Side-chain swaps in a minibinder for an archaeal DUF1893 protein

The target is a DUF1893 domain-containing protein from an unclassified Candidatus Bathyarchaeota, possibly one domain of it: MSAYLQRLKLEGLSLLILKGGTPLFTSDEEGLRPLFDAITSSGLSVLEDTVVVDKIVGKAAALLISYFRAKEAHCIVLSMKAKEVLDRHGIQHYWEELTPTILNRTGTGICPFEQAVMDVDDPREGYERVGSTLKSLGILKNADDG

The starting design is a 91-residue minibinder: NRDQRELRRLARRIRRLARRLRRVAPRRFRKLRRDYRRALFTARWVLENWDELSPADRRALIASARRRARRFVRLARRALREAASGRSSDQ

Predicted structure:
Amino acid sequence: MSAYLQRLKLEGLSLLILKGGTPLFTSDEEGLRPLFDAITSSGLSVLEDTVVVDKIVGKAAALLISYFRAKEAHCIVLSMKAKEVLDRHGIQHYWEELTPTILNRTGTGICPFEQAVMDVDDPREGYERVGSTLKSLGILKNADDG
Amino acid sequence: NRDQRELRRLARRIRRLARRLRRVAPRRFRKLRRDYRRALFTARWVLENWDELSPADRRALIASARRRARRFVRLARRALREAASGRSSDQ
């Protein structure tokens, strides 16, 4: 088992991002928002060559991880579609459980983020689709400054 | 193939147990619907995508299907026992 995954579990986190062994981001919030927020708050160059430690990595998360060109990803759960993305973009990855895909909360269908990126191959487009999906679900607030 | 037959058997067992639980303890089944759907979906997905999976990915996904099936079976059996115990508590 990855020492990073042990740390994630012991600290009760859903996301941990490290650079040079130093934590840059932590979150105990489930879902894709924390990973998306790491990108918007830090930018791609800060996140490049990081170690991403994440509880659940579906295709949407894998596209984000590929977008900032992480060094490697350590996953408790990794989906087959996410694995394909990480392989394609040369991101080293480790996982405890491999699963077909990430389902929605009720288990009746594919998670909304997975739907949004179903046919996406380009990480930048994936980032844009995740952002749009977060807004449409009411998770991200629209700018109200106008 | 032996693994595919096992996955079909798992799917049938999951459905059979879910049907029994839904009939006997529908509120308890509602709490387990996600576990049921995840277990059933995993087994079916592997069968539907069998020819496109590498042998290593097949093994990993079968392990996941077994784990999710065992979890659902354990939870469903516990829920059935608790429902039966609640019905006999009038004695």

The site runs along the target's strand E97 to T99 and into the loop P100 to T108, with M80 and K83 on a neighbouring helix. The binder faces it with its second and third helices and the loop between them. All structures here are computed, and every verdict on binding comes from rating those modelled interfaces rather than from measurement. Each variant is made from the best design so far, and swaps are always in the binder.

1. L61, on the third helix, rests against target M80, L98, T99 and P100. Does L61→F reduce predicted affinity? Yes, sharply. The model no longer places the binder with confidence, and the swap is dropped. A rigid aromatic ring is probably too bulky for the space leucine fills.

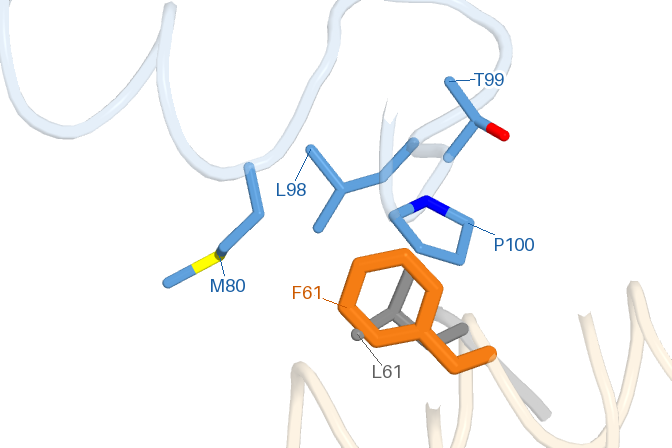
L61→F beside target M80, L98, T99 and P100, with the old side chain gray, the new one orange and the target's residues blue. Only one of the repeated predictions is pictured each time, with dashes for its possible hydrogen bonds; the text goes by what most predictions agree on, which may be fewer bonds.

2. R34, on the second helix, hydrogen-bonds to the backbone of target R105. On the third, D57 touches target M80 and forms a salt bridge with K83, while R68 pairs with target E97 and hydrogen-bonds to T99. How do R34→W, D57→Q and R68→N alter the modelled interaction? They greatly diminish it, leaving no reliable binding mode, and none is kept. Removing the charges behind these pairings may be the cause, though no single swap can be blamed.

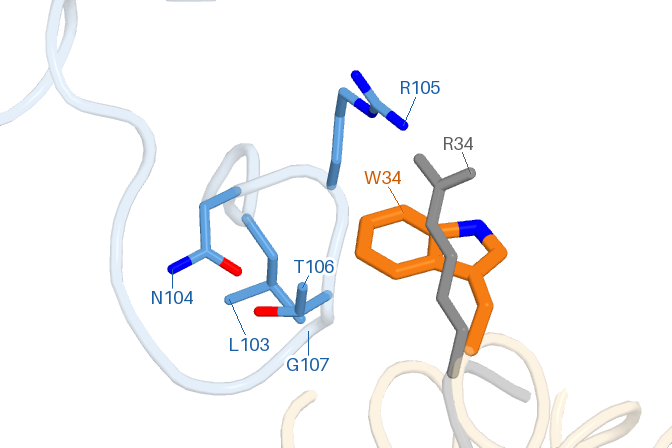
R34→W beside the target loop from L103 to G107.

3. S64, on the third helix, hydrogen-bonds to target E97 and the backbone of L98. Is predicted binding diminished in the S64→T variant? No, it is greatly enhanced, and this becomes the best design so far. Threonine keeps the backbone bond and lies against E97 instead of bonding to it. Its extra methyl group likely adds packing while the hydroxyl still anchors the helix to the strand.

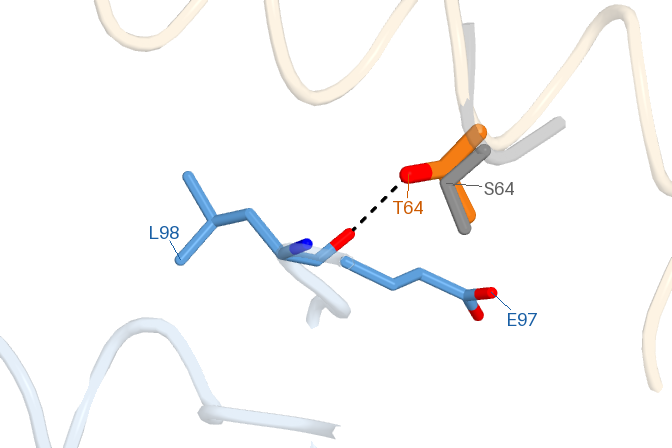
S64→T with target E97 and L98.

4. R68 reaches target E97 and T99. Following R68→K, how does predicted binding compare with the best design so far? It is comparable, and arginine stays. Lysine keeps the E97 salt bridge but not the T99 bond, and binder R37 slips off target G107. The positive charge seems to matter more than the extra hydrogen bond.

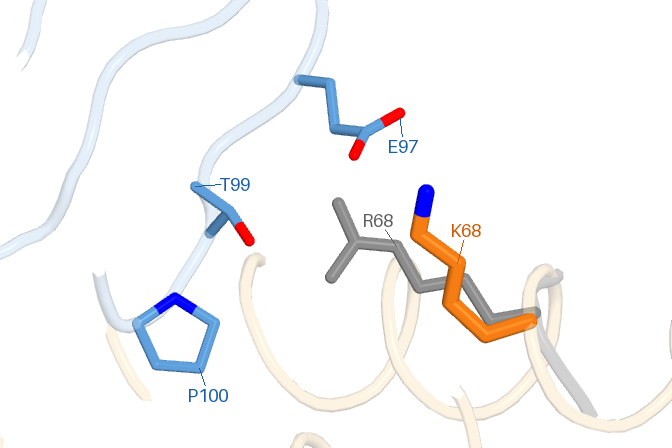
R68→K near target E97, T99 and P100.

5. D57 sits against target M80 and pairs with K83. True or false: the D57→G variant is predicted to bind less tightly? True, by a wide margin. No dependable complex emerges, so aspartate stays. Glycine offers neither charge nor packing, and its flexibility may also loosen the start of the third helix.

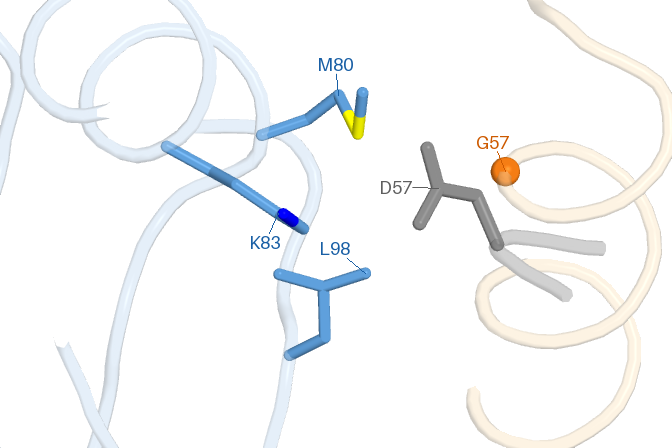
D57→G near target M80, K83 and L98.

6. On the second helix, R34 now bonds to the backbone of target N104 and R105, F41 covers target P100, T101 and L103, and T42 touches P100. Do R34→Q, F41→Y and T42→Q together reduce predicted affinity? Yes, and they are set aside. Q34 keeps only the R105 bond, Y41 covers the same patch, and Q42 trades P100 for hydrogen bonds to target T99 and the L98 backbone. Binder T64 gains packing on target L98, but other contacts go, including the D57 salt bridge and L53's touch on target M80. The new bonds may come at the price of a shifted fit.

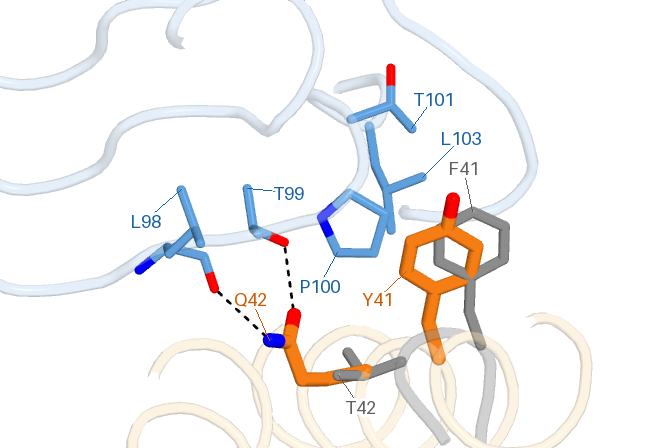
F41→Y and T42→Q along the target from L98 to T101, with L103.

7. T42 lies against target P100. What does T42→L do to the modelled interaction? It diminishes it severely, with no trustworthy placement of the binder, and threonine is retained. Leucine would suit a proline ring chemically, so the likelier trouble is lack of room.

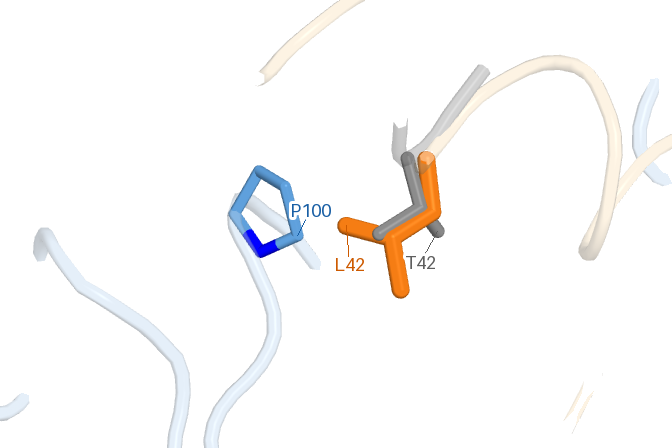
T42→L next to target P100.

8. R38, on the second helix, only grazes target L103. Is predicted binding diminished by R38→T? No, it is enhanced, and the variant becomes the best design so far. Threonine has just as little contact with L103, so the contacts do not explain the gain.

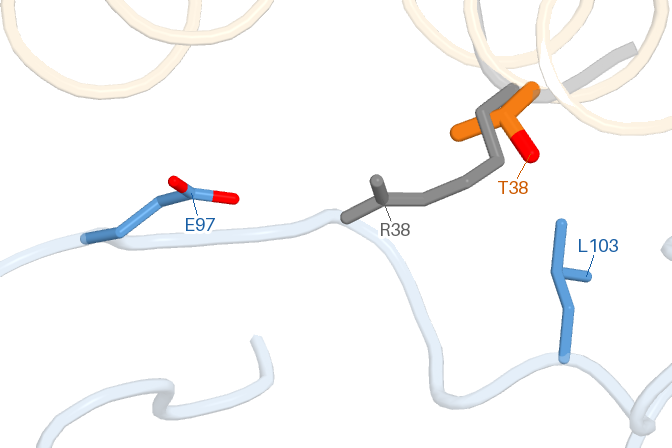
R38→T with target E97 and L103.

9. W45, on the second helix, spans target M80 and P100. T64 touches target E97 and bonds to the L98 backbone, while binder A79, on the third helix, has no lasting target contact. Following W45→I, T64→A and A79→Y, how does the binder compare? It is predicted to bind far worse, its position becomes uncertain, and all three are discarded. Losing an aromatic face and an anchoring hydroxyl could each hurt, but their shares cannot be separated.

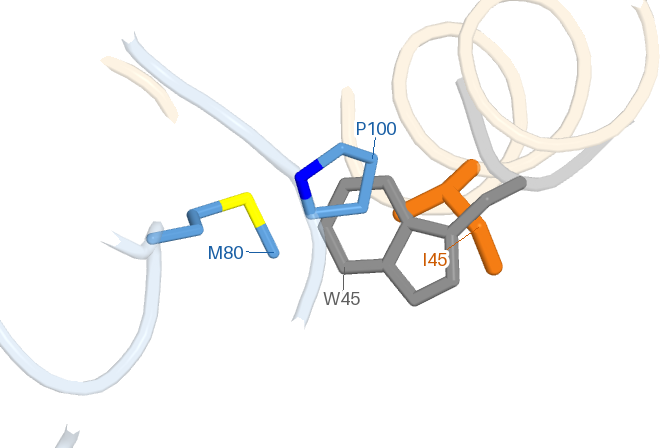
W45→I beside target M80 and P100.

10. W45 lays its broad ring system on target M80 and P100. True or false: W45→Y alone is predicted to bind less tightly? True, so tryptophan stays. Tyrosine reaches the same residues, but binder R37 loses its bond to the target T106 backbone and binder F41 leaves target L103. With these neighbours, the smaller ring may seat the helix differently.

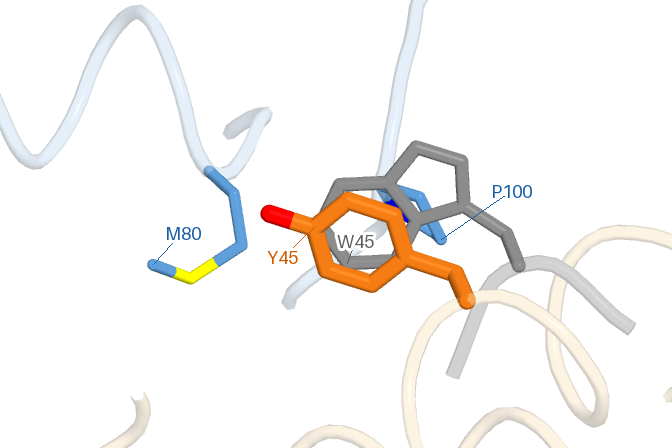
W45→Y beside target M80 and P100.

11. R37, on the second helix, bonds to the backbone of target T106 and lies along G107 and T108. A60, on the third, touches target L98, and R68 holds target E97 and T99. Do R37→I, A60→M and R68→Y reduce predicted affinity? Yes, greatly, and none is adopted. I37 reaches only G107, M60 still meets L98, and Y68 packs and hydrogen-bonds against E97 without a salt bridge. Binder L53 also leaves target M80. The lost charge pairing and crowding at position 60 are both plausible causes.

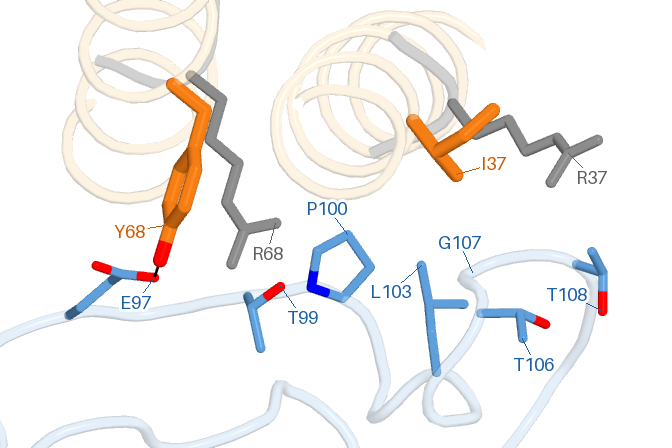
R37→I and R68→Y with target E97, T99, P100, L103 and T106 to T108.

12. L53, in the loop between the two helices, touches target M80. How does L53→F alter the modelled interaction? It is much diminished, and leucine stays. Phenylalanine still meets M80, but binder W45 loses that contact and binder F41 loses target P100. The larger ring appears to displace its neighbours from the hydrophobic patch.

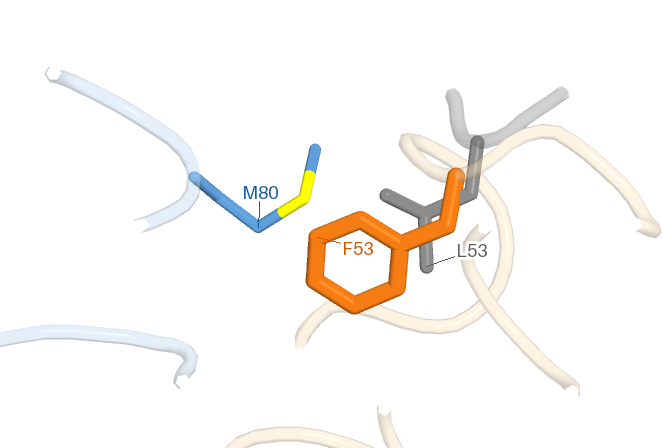
L53→F against target M80.

13. R34 bonds to the backbone of target N104 and R105, D57 meets target M80 and K83, and R68 meets target E97 and T99. Is predicted binding diminished with R34→K, D57→E and R68→Q? Yes, and the variant is dropped. K34 lies on target R105 and T106 without backbone bonds, and Q68 scarcely reaches its partners. E57 keeps the salt bridge and packs more widely, but approaches the like charge of target D87. Any of these could contribute, a reminder that even similar side chains differ in reach and bonding geometry.

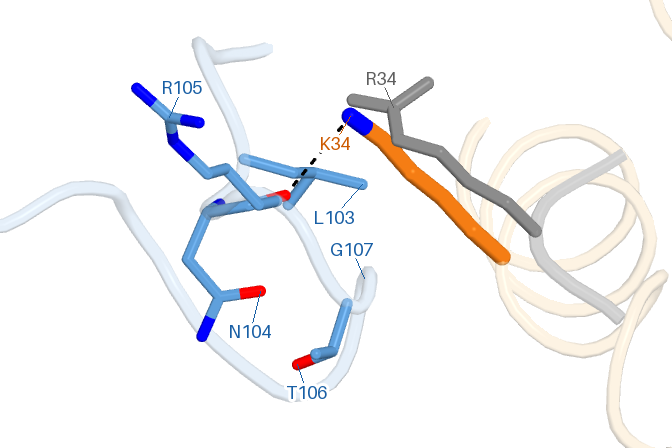
R34→K beside the target loop from L103 to G107.

14. F41 covers target P100, T101 and L103. Following F41→Y alone, how does predicted binding compare? It is about the same, and phenylalanine stays. Tyrosine keeps T101 and L103 but gives up P100. This tolerance suggests that the loss in variant 6 owed more to the swaps at 34 and 42.

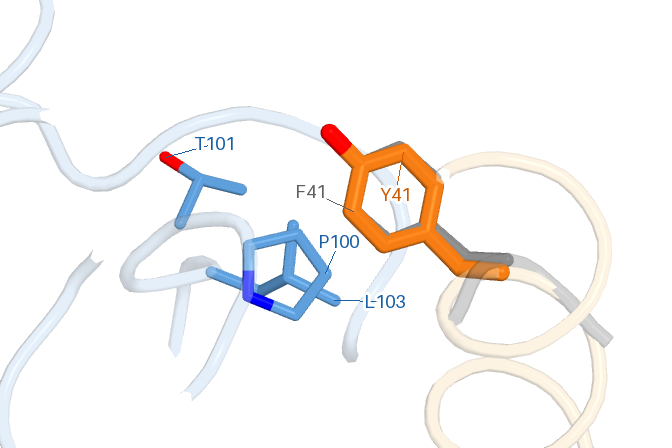
F41→Y with target P100, T101 and L103.

15. L61 nestles among target M80, L98, T99 and P100. True or false: the L61→I variant is predicted to bind less tightly? True, and leucine is kept. Isoleucine loses T99 while holding the rest. It has the same volume but branches nearer the backbone, so shape seems to count here as well as size.

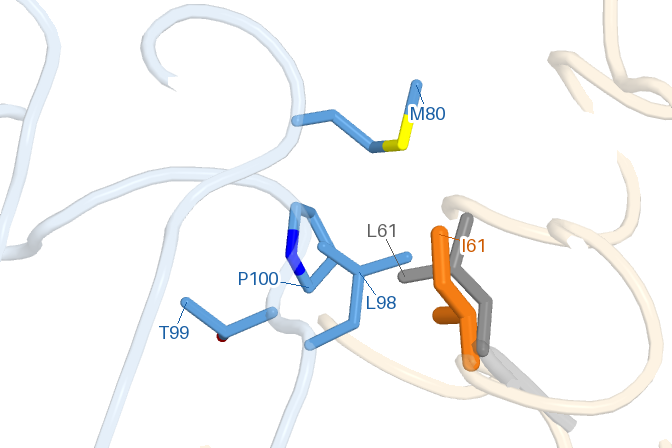
L61→I among target M80, L98, T99 and P100.

16. R37 engages target T106 to T108, F41 covers target P100, T101 and L103, and W45 spans target M80 and P100. Do R37→M, F41→I and W45→Y reduce predicted affinity? No, they raise it, and all three enter the best design so far. M37 just brushes L103 and G107, I41 touches only L103, and Y45 keeps M80 and P100. Binder R33 moves onto target G107 and T108, while R34 trades its backbone bond to target R105 for one to L103. Binder L53 eases off M80, and R68 loses its bond to target T99. Since W45→Y alone was unfavorable, the gain probably depends on the other swaps, perhaps because they let the helix settle anew against the loop.

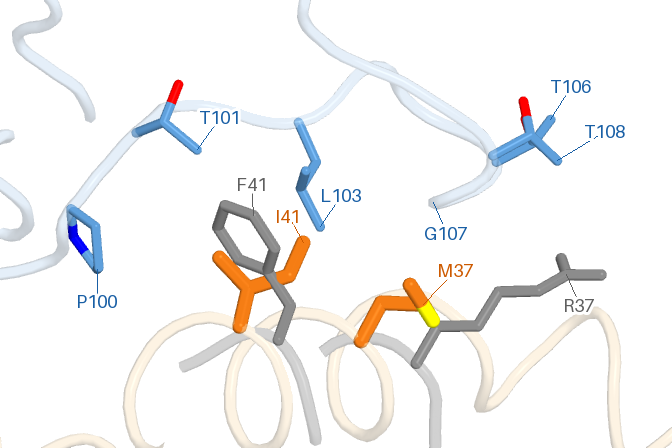
F41→I and R37→M with target P100, T101, L103 and T106 to T108.

17. L53 now hardly reaches target M80, T64 lies on target E97 and L98 and bonds to the L98 backbone, and R68 pairs with E97. How do L53→A, T64→N and R68→N alter the modelled interaction? They greatly diminish it and are not kept. A53 and N68 make no lasting contact. N64 bonds to E97 and touches target L98 and T99, but misses the backbone bond. Binder D57 gains packing on target K83, and R33 leaves target G107. Losing both the backbone anchor and the salt bridge is a likely cause.

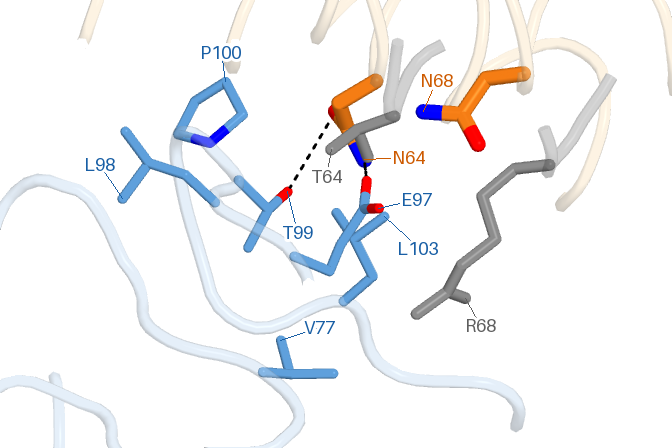
T64→N and R68→N with target V77, E97 to P100 and L103.

The best design overall is variant 16, carrying R37→M, R38→T, F41→I, W45→Y and S64→T. It has a confidently modelled interface and is predicted to bind far better than the start. Its sequence is: NRDQRELRRLARRIRRLARRLRRVAPRRFRKLRRDYMTALITARYVLENWDELSPADRRALIATARRRARRFVRLARRALREAASGRSSDQ

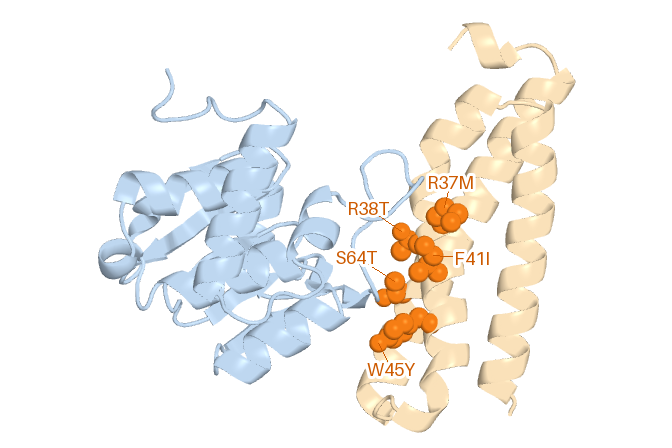
The whole final complex, with the target pale blue, the binder pale orange and the side chains that differ from the start as orange spheres.

What does this target want from a binder? The predictions favor a closely fitted hydrophobic core on target M80, L98 and P100, with leucine at binder position 61, threonine at 42, alanine at 60 and an aromatic ring at 45. Threonine at 64, which packs on the target strand and bonds to its backbone, gives the largest gain from a single swap. Around the core, they favor aspartate at 57 for target K83 and positive charge at 67 and 68 for target E97, with lysine acceptable at 68, though 67 is never varied.

Along the target loop from L103 to T108, the favored arrangement has arginines at 33 and 34 bonding to the backbone, with threonine at 38 nearby. Methionine at 37, isoleucine at 41 and tyrosine at 45 are supported only as a set. The predictions argue against added bulk at 42, 53 or 61, isoleucine at 61 and glycine at 57, and every combination that removes the charge at 68 fares worse.